Q: The target is the antirestriction protein ArdA from Clostridium perfringens: MQNKEFTIKIFVKRILEADGDWITLPMQEKDLKEAINKAVGENDFIISSIENNYPDIFYINEYSNIYALNQFLLRVYNADECDKRLLLSLYSFFDEEVEYVDKALRNLSSIDFLENVEDDKDETLGECLANSGFIGEIPSNLKEYINYEAIGRDYYCSGFKYIKSLKTAIRQNKGFGE

The starting design is a 68-residue minibinder: MLYVYRRNPRGTYSLLRSYPVVDEETLRAAAREDPRVSPERVERAVERFRAHPELGLFSFEGIRIVAD

Predicted complex (target, then binder):
Amino acid sequence: MQNKEFTIKIFVKRILEADGDWITLPMQEKDLKEAINKAVGENDFIISSIENNYPDIFYINEYSNIYALNQFLLRVYNADECDKRLLLSLYSFFDEEVEYVDKALRNLSSIDFLENVEDDKDETLGECLANSGFIGEIPSNLKEYINYEAIGRDYYCSGFKYIKSLKTAIRQNKGFGE
Amino acid sequence: MLYVYRRNPRGTYSLLRSYPVVDEETLRAAAREDPRVSPERVERAVERFRAHPELGLFSFEGIRIVAD
């Protein structure tokens, strides 16, 4: 069974009151509206507690737009497994700006996306880049002399972002061209 | 627009083709750009397109298809 679920739990309550409800995202939009109405009615509310197992992907605070987050999580839920990591990596890379996620999808030639990056060490990225052919073919007799740490360090400086929850590295390699 | 990108093993993408229309027949045509994709997988992608028109991303081993 693959990890196909990216869920977030939030406690929603009225401002100045202790009572509220836990809500698990994602859910269908009508169900979310019903859950919010049950928790707080038509009153103003805040998110007072958060169970976020993916802090490297989602930033959630008291005033986060629950409906926008839910809509994106539904999109991830409905995506094929191989597409979930790309969507979430773009979301994290572009600071939760879905408009930029969509722009990147329309301009994937401007995106470098590496999977199976086991940790955030410079050497790990350097090895992944070498083994994938990203930096060209390395003669087998020279592989012992490659400074993978230096390669990884330089490419992280070039704009790669490591996403720990997904074990992916992603960067924008050029502008989207408008 | 429907964009078809080759998924390069090195983690980059090359634009192969664009289609001006986003519909089920165009998605089928785009998916067939990867000869390794079985007809059954193409039809599952079409079903997901039909069920979730906002999804906009359909990928296979060799290609990624983006529906604008």
């Amino acid at each position: 069974m693959q990890n196909k679920e990216f869920t977030i739990k939030i406690f929603v309550k009225r401002i100045l009151e202790a009572d509220g409800d836990w809500i698990t995202l994602p859910m269908q939009e009508k169900d979310l509206k019903e859950a919010i109405n049950k928790a707080v009615g038509e009153n103003d509310f805040i998110i007072s507690s958060i169970e976020n197992n993916y802090p490297d992907i989602f930033y959630i605070n008291e005033y986060s737009n629950i409906y926008a987050l839910n809509q994106f999580l539904l999109r991830v839920y409905n995506a094929d497994e191989c597409d979930k990591r790309l969507l979430l990596s773009l979301y994290s890379f572009f600071d939760e700006e879905v408009e930029y996620v969509d722009k990147a999808l329309r301009n994937l030639s401007s995106i470098d996306f590496l999977e199976n990056v086991e940790d955030d060490k410079d050497e790990t990225l350097g090895e992944c880049l070498a083994n994938s052919g990203f930096i060209g073919e390395i003669p087998s007799n020279l592989k012992e002399y490659i400074n993978y740490e230096a390669i990884g360090r330089d490419y992280y400086c070039s704009g790669f972002k490591y996403i720990k929850s997904l074990k992916t590295a992603i960067r924008q390699n050029k502008g989207f061209g408008e | 627009m429907l964009y078809v990108y080759r998924r390069n093993p090195r983690g980059t993408y090359s634009l192969l083709r664009s289609y001006p229309v986003v519909d089920e027949e165009t998605l089928r045509a785009a998916a067939r750009e990867d000869p390794r994709v079985s007809p059954e997988r193409v039809e599952r992608a079409v079903e997901r397109f039909r069920a979730h028109p906002e999804l906009g991303l359909f990928s296979f081993e060799g290609i990624r298809i983006v529906a604008d």

How does it sit on the target?

A: All structures and binding effects here are computed, not measured. The binder lays its strands across a largely helical surface. Its L57 rests against target D83, L87 and L105, while its Y5 and Y13 touch target L108. Binder S59 and R64 make polar contacts with target D83, and binder G11 pairs backbone to backbone with target F113. Binder R48, H52 and L55 meet the target stretch from R75 to D80.

Q: What happens with L57Y, at the leucine against target D83, L87 and L105?

A: Predicted affinity falls sharply. Tyrosine keeps those neighbours and adds A79, and binder R7 reaches target F113, but binder H52 and L55 lose their hydrogen bonds to target N78 and R75. The larger ring may displace the adjacent loop.

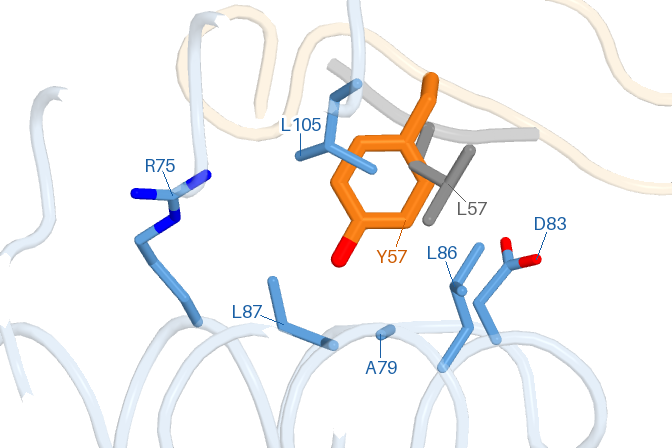
L57Y beside target R75, A79, D83, L86, L87 and L105, with the old side chain gray, the new one orange and target residues blue. Each close-up shows one of several predicted models, with close polar atoms joined by dashes; a bond that most other predictions lack is treated as absent in the text.

Q: Binder H52 hydrogen-bonds to target N78 and lies against it. What about H52D?

A: It is predicted to be very harmful. Aspartate only grazes N78, and binder L55 loses its backbone bond to target R75. The shorter side chain probably cannot hold this loop in place.

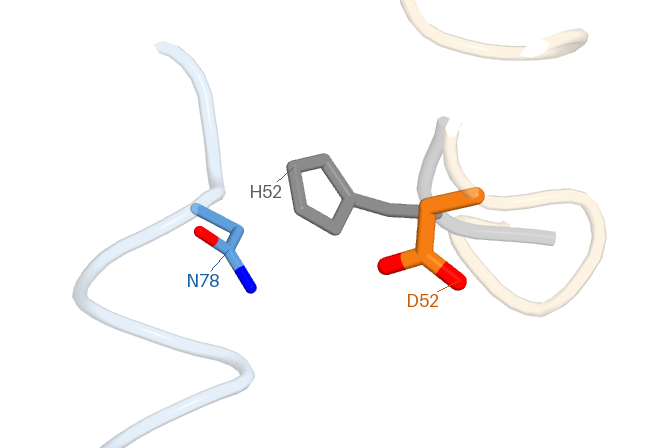
H52D beside target N78.

Q: And Y3R, where the tyrosine leans on target R106?

A: Predicted affinity rises, making this mutant the best design so far. Arginine hardly meets R106 in this model, and like charges usually repel, so the contacts do not explain the gain.

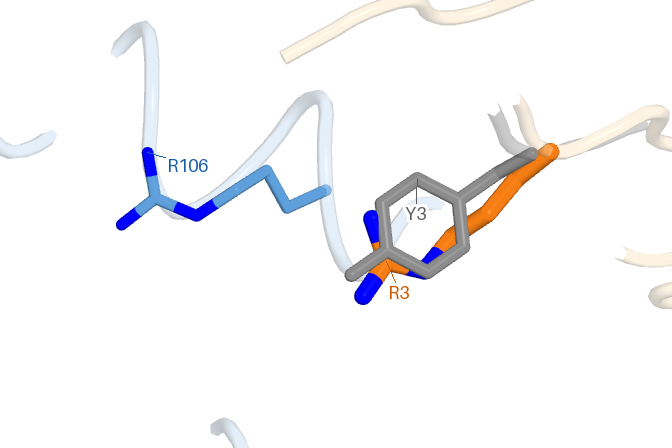
Y3R beside target R106.

Q: With Y3R kept, binder R10 lies against target S132, G133 and F134. What does R10F do?

A: The mutation is predicted to be helpful and is carried forward. Phenylalanine touches the same residues, and its ring may suit the uncharged surface around G133 and F134 better than a positive side chain.

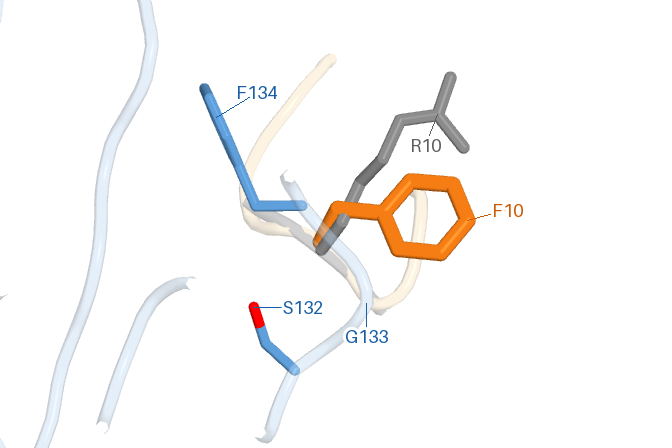
R10F with target S132, G133 and F134.

Q: Binder L55 touches target R75, N78 and A79, and its backbone bonds to R75. How does L55V fare?

A: It is predicted to be harmless but brings no clear gain, so leucine stays. Valine keeps all these contacts, suggesting that a smaller nonpolar side chain is enough.

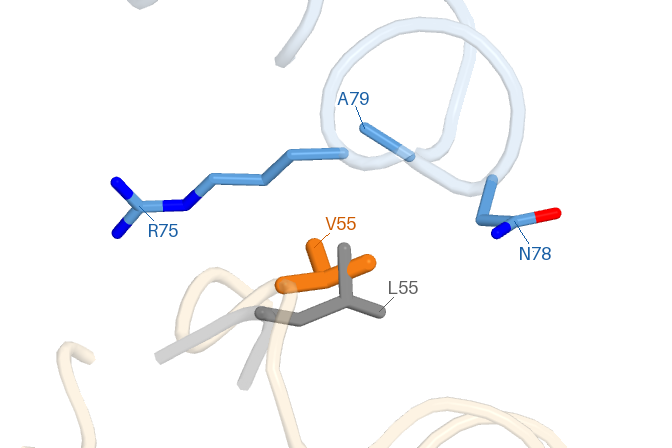
L55V with target R75, N78 and A79.

Q: What about F10R+Y13F+L57F? Binder F10 touches target S132 to F134, Y13 touches L108, and L57 touches D83, L87 and L105.

A: Together they bring a large fall in predicted affinity. F13 adds target L86 and I111, but R10 loses S132, F57 loses L87, and binder R48 and H52 lose their hydrogen bonds to target N78. Undoing a helpful mutation and putting a ring at position 57 may both contribute, though their effects cannot be separated.

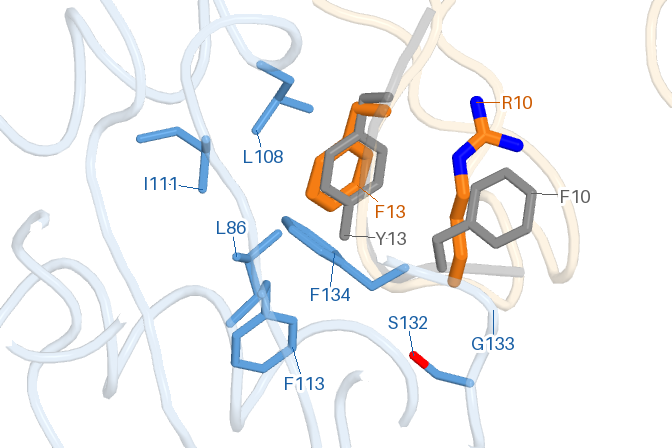
Y13F and F10R with target L86, L108, I111, F113, S132, G133 and F134.

Q: Binder E54 only brushes target R75 and N78. What comes of E54T?

A: Predicted affinity falls steeply. Threonine makes no lasting target contact, and binder L55 shifts from target R75 and N78 toward D102 and L105. Threonine branches close to the backbone and may reshape the loop, so a residue with little direct contact can still matter.

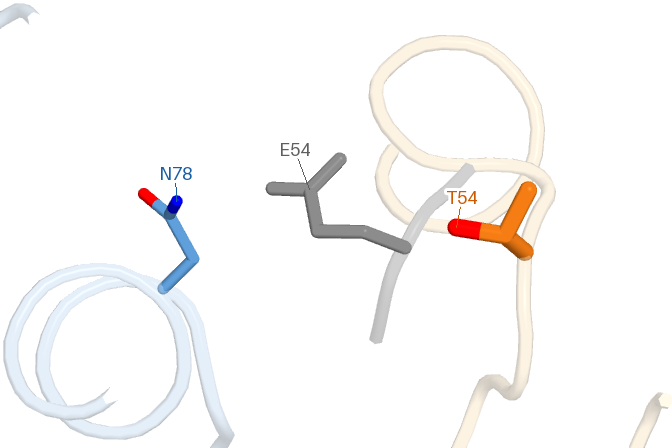
E54T near target N78.

Q: What if L57T replaces the leucine against target D83, L87 and L105?

A: That is predicted to be severely harmful, and the binder cannot be placed reliably on the target. A small polar residue probably leaves the hydrophobic patch poorly covered. Together with L57Y, this suggests a need for leucine's size and shape.

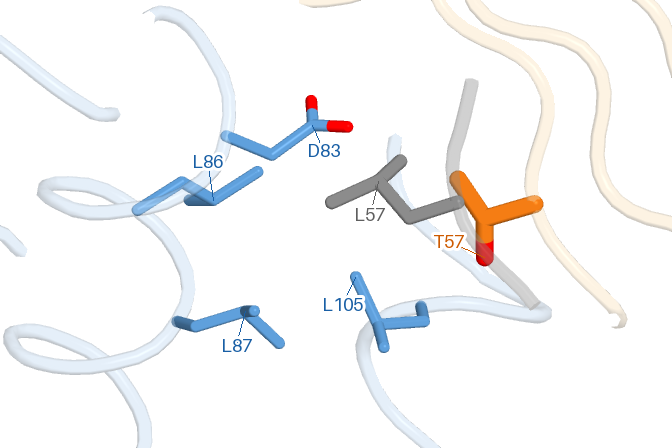
L57T with target D83, L86, L87 and L105.

Q: Binder R48 forms a salt bridge with target D80 and bonds to the backbone of N78. How about R48Y?

A: Predicted affinity falls a long way. Tyrosine merely skims N78, binder H52 loses its bond to that residue, and binder L55 leaves target A79. A long, positive side chain seems important opposite the acidic D80.

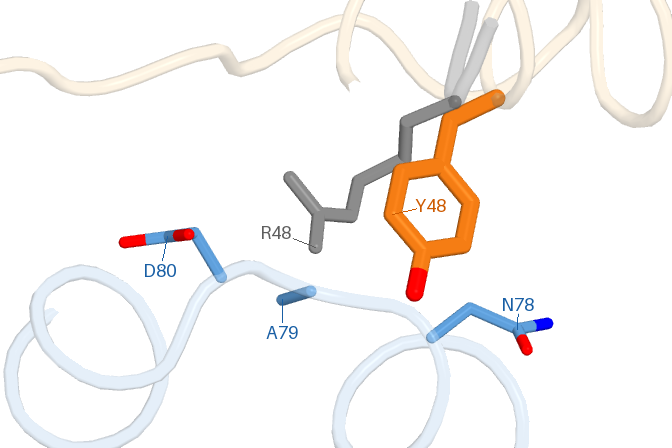
R48Y with target N78, A79 and D80.

Q: In the best design so far, binder R3 rests on target R106, Y13 on L108 and R48 on D80. What does R3E+Y13V+R48N do?

A: The combination is predicted to be very harmful. No dependable bound arrangement emerges, so the new contacts are unknown. Removing the charge that paired with D80 is a plausible cost, but no mutation can be singled out.

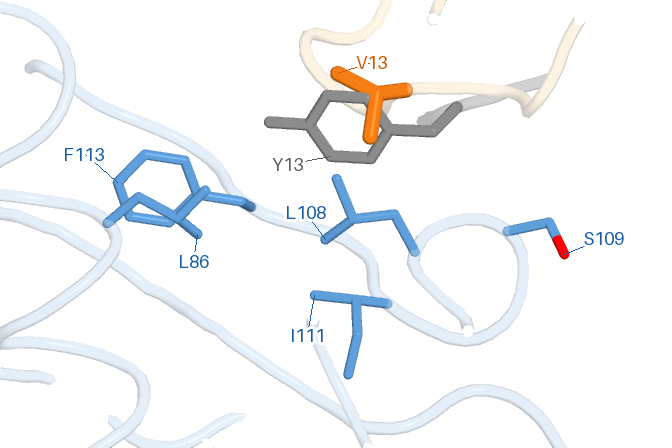
Y13V laid onto the earlier design's pose, with target L86, L108, S109, I111 and F113.

Q: And R3E alone, at the arginine beside target R106?

A: Predicted affinity falls sharply. Despite the opposite charges, glutamate scarcely reaches R106, and binder H52 and L55 lose their bonds to target N78 and R75. The contacts leave that distant effect unexplained, but they show that a nearby opposite charge does not guarantee a salt bridge.

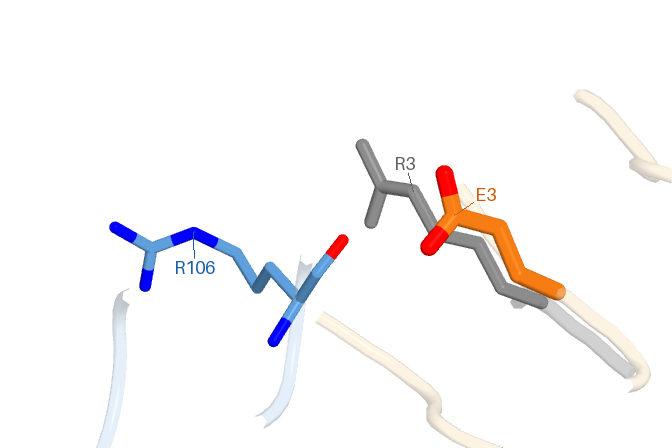
R3E beside target R106.

Q: What about F10E+L55V+F58Y? Binder F10 covers target S132 to F134, L55 meets R75, N78 and A79, and F58 just grazes D83.

A: Predicted affinity rises, and all three mutations join Y3R in the best design so far. E10 keeps the same neighbours, V55 keeps its backbone bond to R75 but lies against only N78 and A79, and Y58 still hardly meets D83. These contacts do not account for the gain. L55V alone made little difference, which hints at the other mutations or the combination.

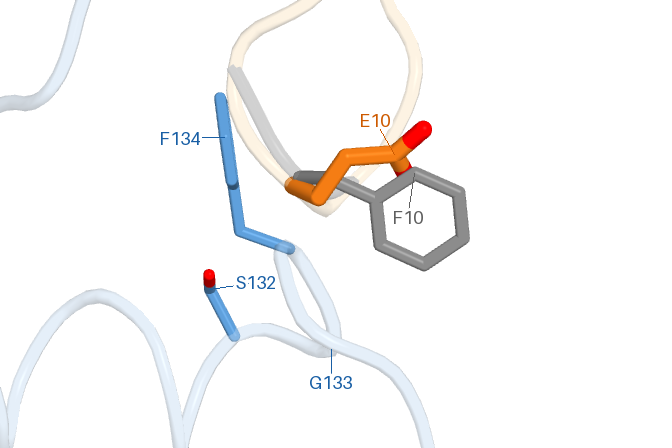
F10E with target S132, G133 and F134.

Q: Binder R48 pairs with target D80, and V55 meets R75, N78 and A79. Binder R64 forms a salt bridge with target D83, bonds to the C82 backbone and touches L86 and L108. How does R48Y+V55H+R64A fare?

A: This mutant is predicted to be highly harmful. Y48 lies on N78 and A79, H55 holds only R75, and A64 barely reaches L108. The original salt bridges vanish, though binder R41 picks up D80. R48Y was already costly alone, so the shares of the other mutations are uncertain.

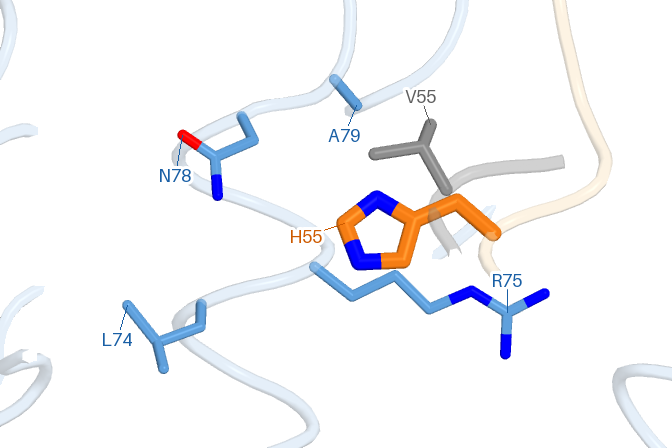
V55H with target L74, R75, N78 and A79.

Q: Binder R7 makes only glancing contact with target E115. What does R7Y do?

A: Predicted affinity falls. Tyrosine lies against target F113 and bonds to its backbone, but binder S59 loses its backbone bond to target D83, and binder R64 leaves target L86 and L108. The new contact at the edge may come at the expense of the central fit.

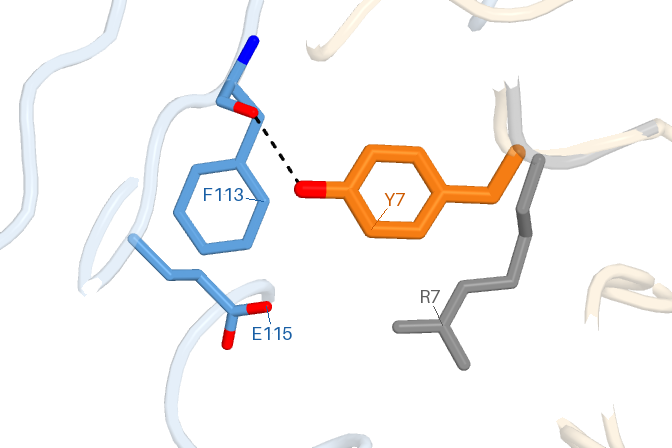
R7Y with target F113 and E115.

Q: Binder G11, H52 and S59 hydrogen-bond to target F113, N78 and D83, respectively. What about G11F+H52Y+S59W?

A: There is a large fall in predicted affinity. F11 keeps the backbone pairing and adds target L114 and S132, while binder R7 engages target F113 and E115. However, Y52 touches N78 without a hydrogen bond, and W59 trades the D83 bonds for contact with C82. The added bulk apparently cannot replace those polar contacts, though no single mutation is isolated.

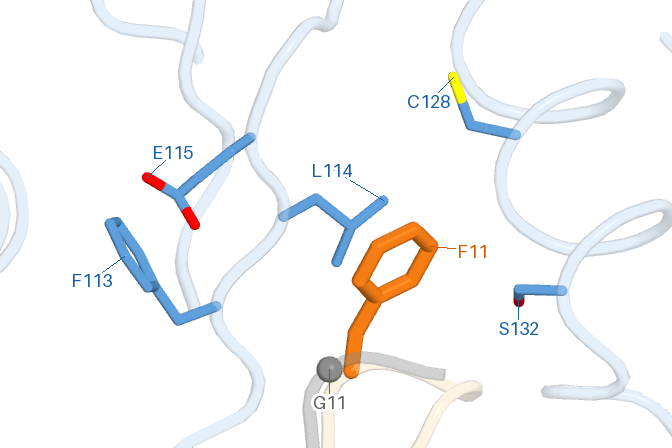
G11F with target F113, L114, E115, C128 and S132.

Q: And Y13I, at the tyrosine resting on target L108?

A: It is predicted to be harmful. Isoleucine still touches L108, and binder Y5 and L57 gain contacts with target L105 and L86, respectively. But binder G11 loses its pairing with target F113, and E10 loses target S132. The ring may help position that strand.

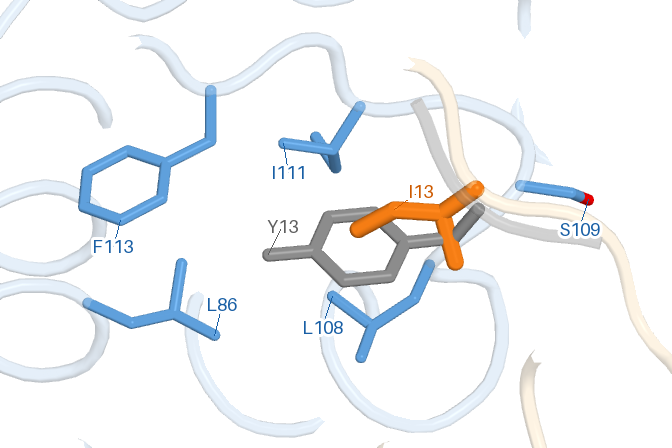
Y13I with target L86, L108, S109, I111 and F113.

Q: What does R3W do to the arginine's contact with target R106?

A: Predicted affinity is essentially unchanged, so arginine stays. Tryptophan also lies against R106, suggesting that positive charge is not essential here.

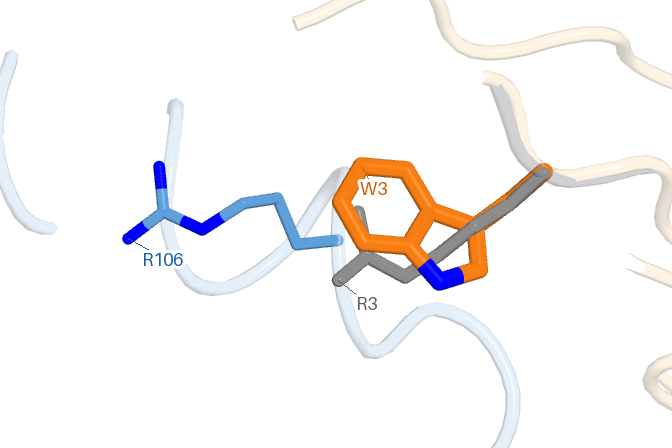
R3W beside target R106.

Q: Which design comes out best overall?

A: It carries Y3R+R10E+L55V+F58Y, with a confidently modelled interface and predicted affinity far above the start: MLRVYRRNPEGTYSLLRSYPVVDEETLRAAAREDPRVSPERVERAVERFRAHPEVGLYSFEGIRIVAD

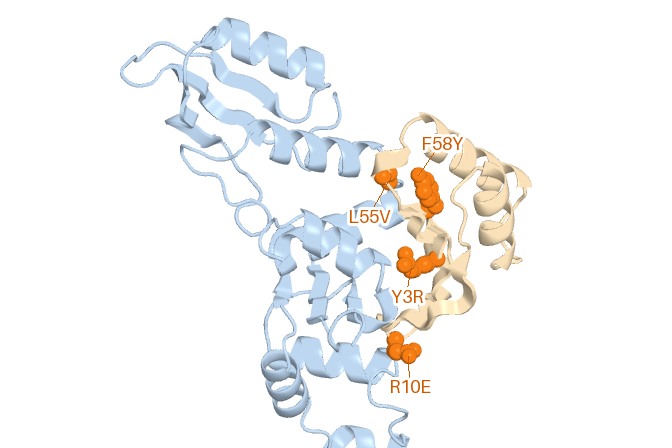
The final complex, with the target pale blue, the binder pale orange and side chains that differ from the start as orange spheres.

Q: What does this target want from a binder?

A: The predictions favor leucine at binder position 57, against target L87 and L105, and tyrosine at 13, against target L108. Around these they favor polar partners: R48 for target D80, H52 for N78, and probably S59 and R64 for D83, although those last two change only in combinations. They also favor keeping E54 and the backbone bonds from binder positions 11 and 55 to target F113 and R75. Binder Y5, T12, V66 and D68 make contacts too, but their tolerance is untested.

There is room for arginine or tryptophan at binder position 3, leucine or valine at 55, and phenylalanine or, in the final combination, glutamate at 10. The predictions disfavor tyrosine or threonine at 57, tyrosine at 48, aspartate at 52, glutamate at 3, and added bulk that gains peripheral contacts while loosening the hydrogen bonds to target R75, N78 and D83.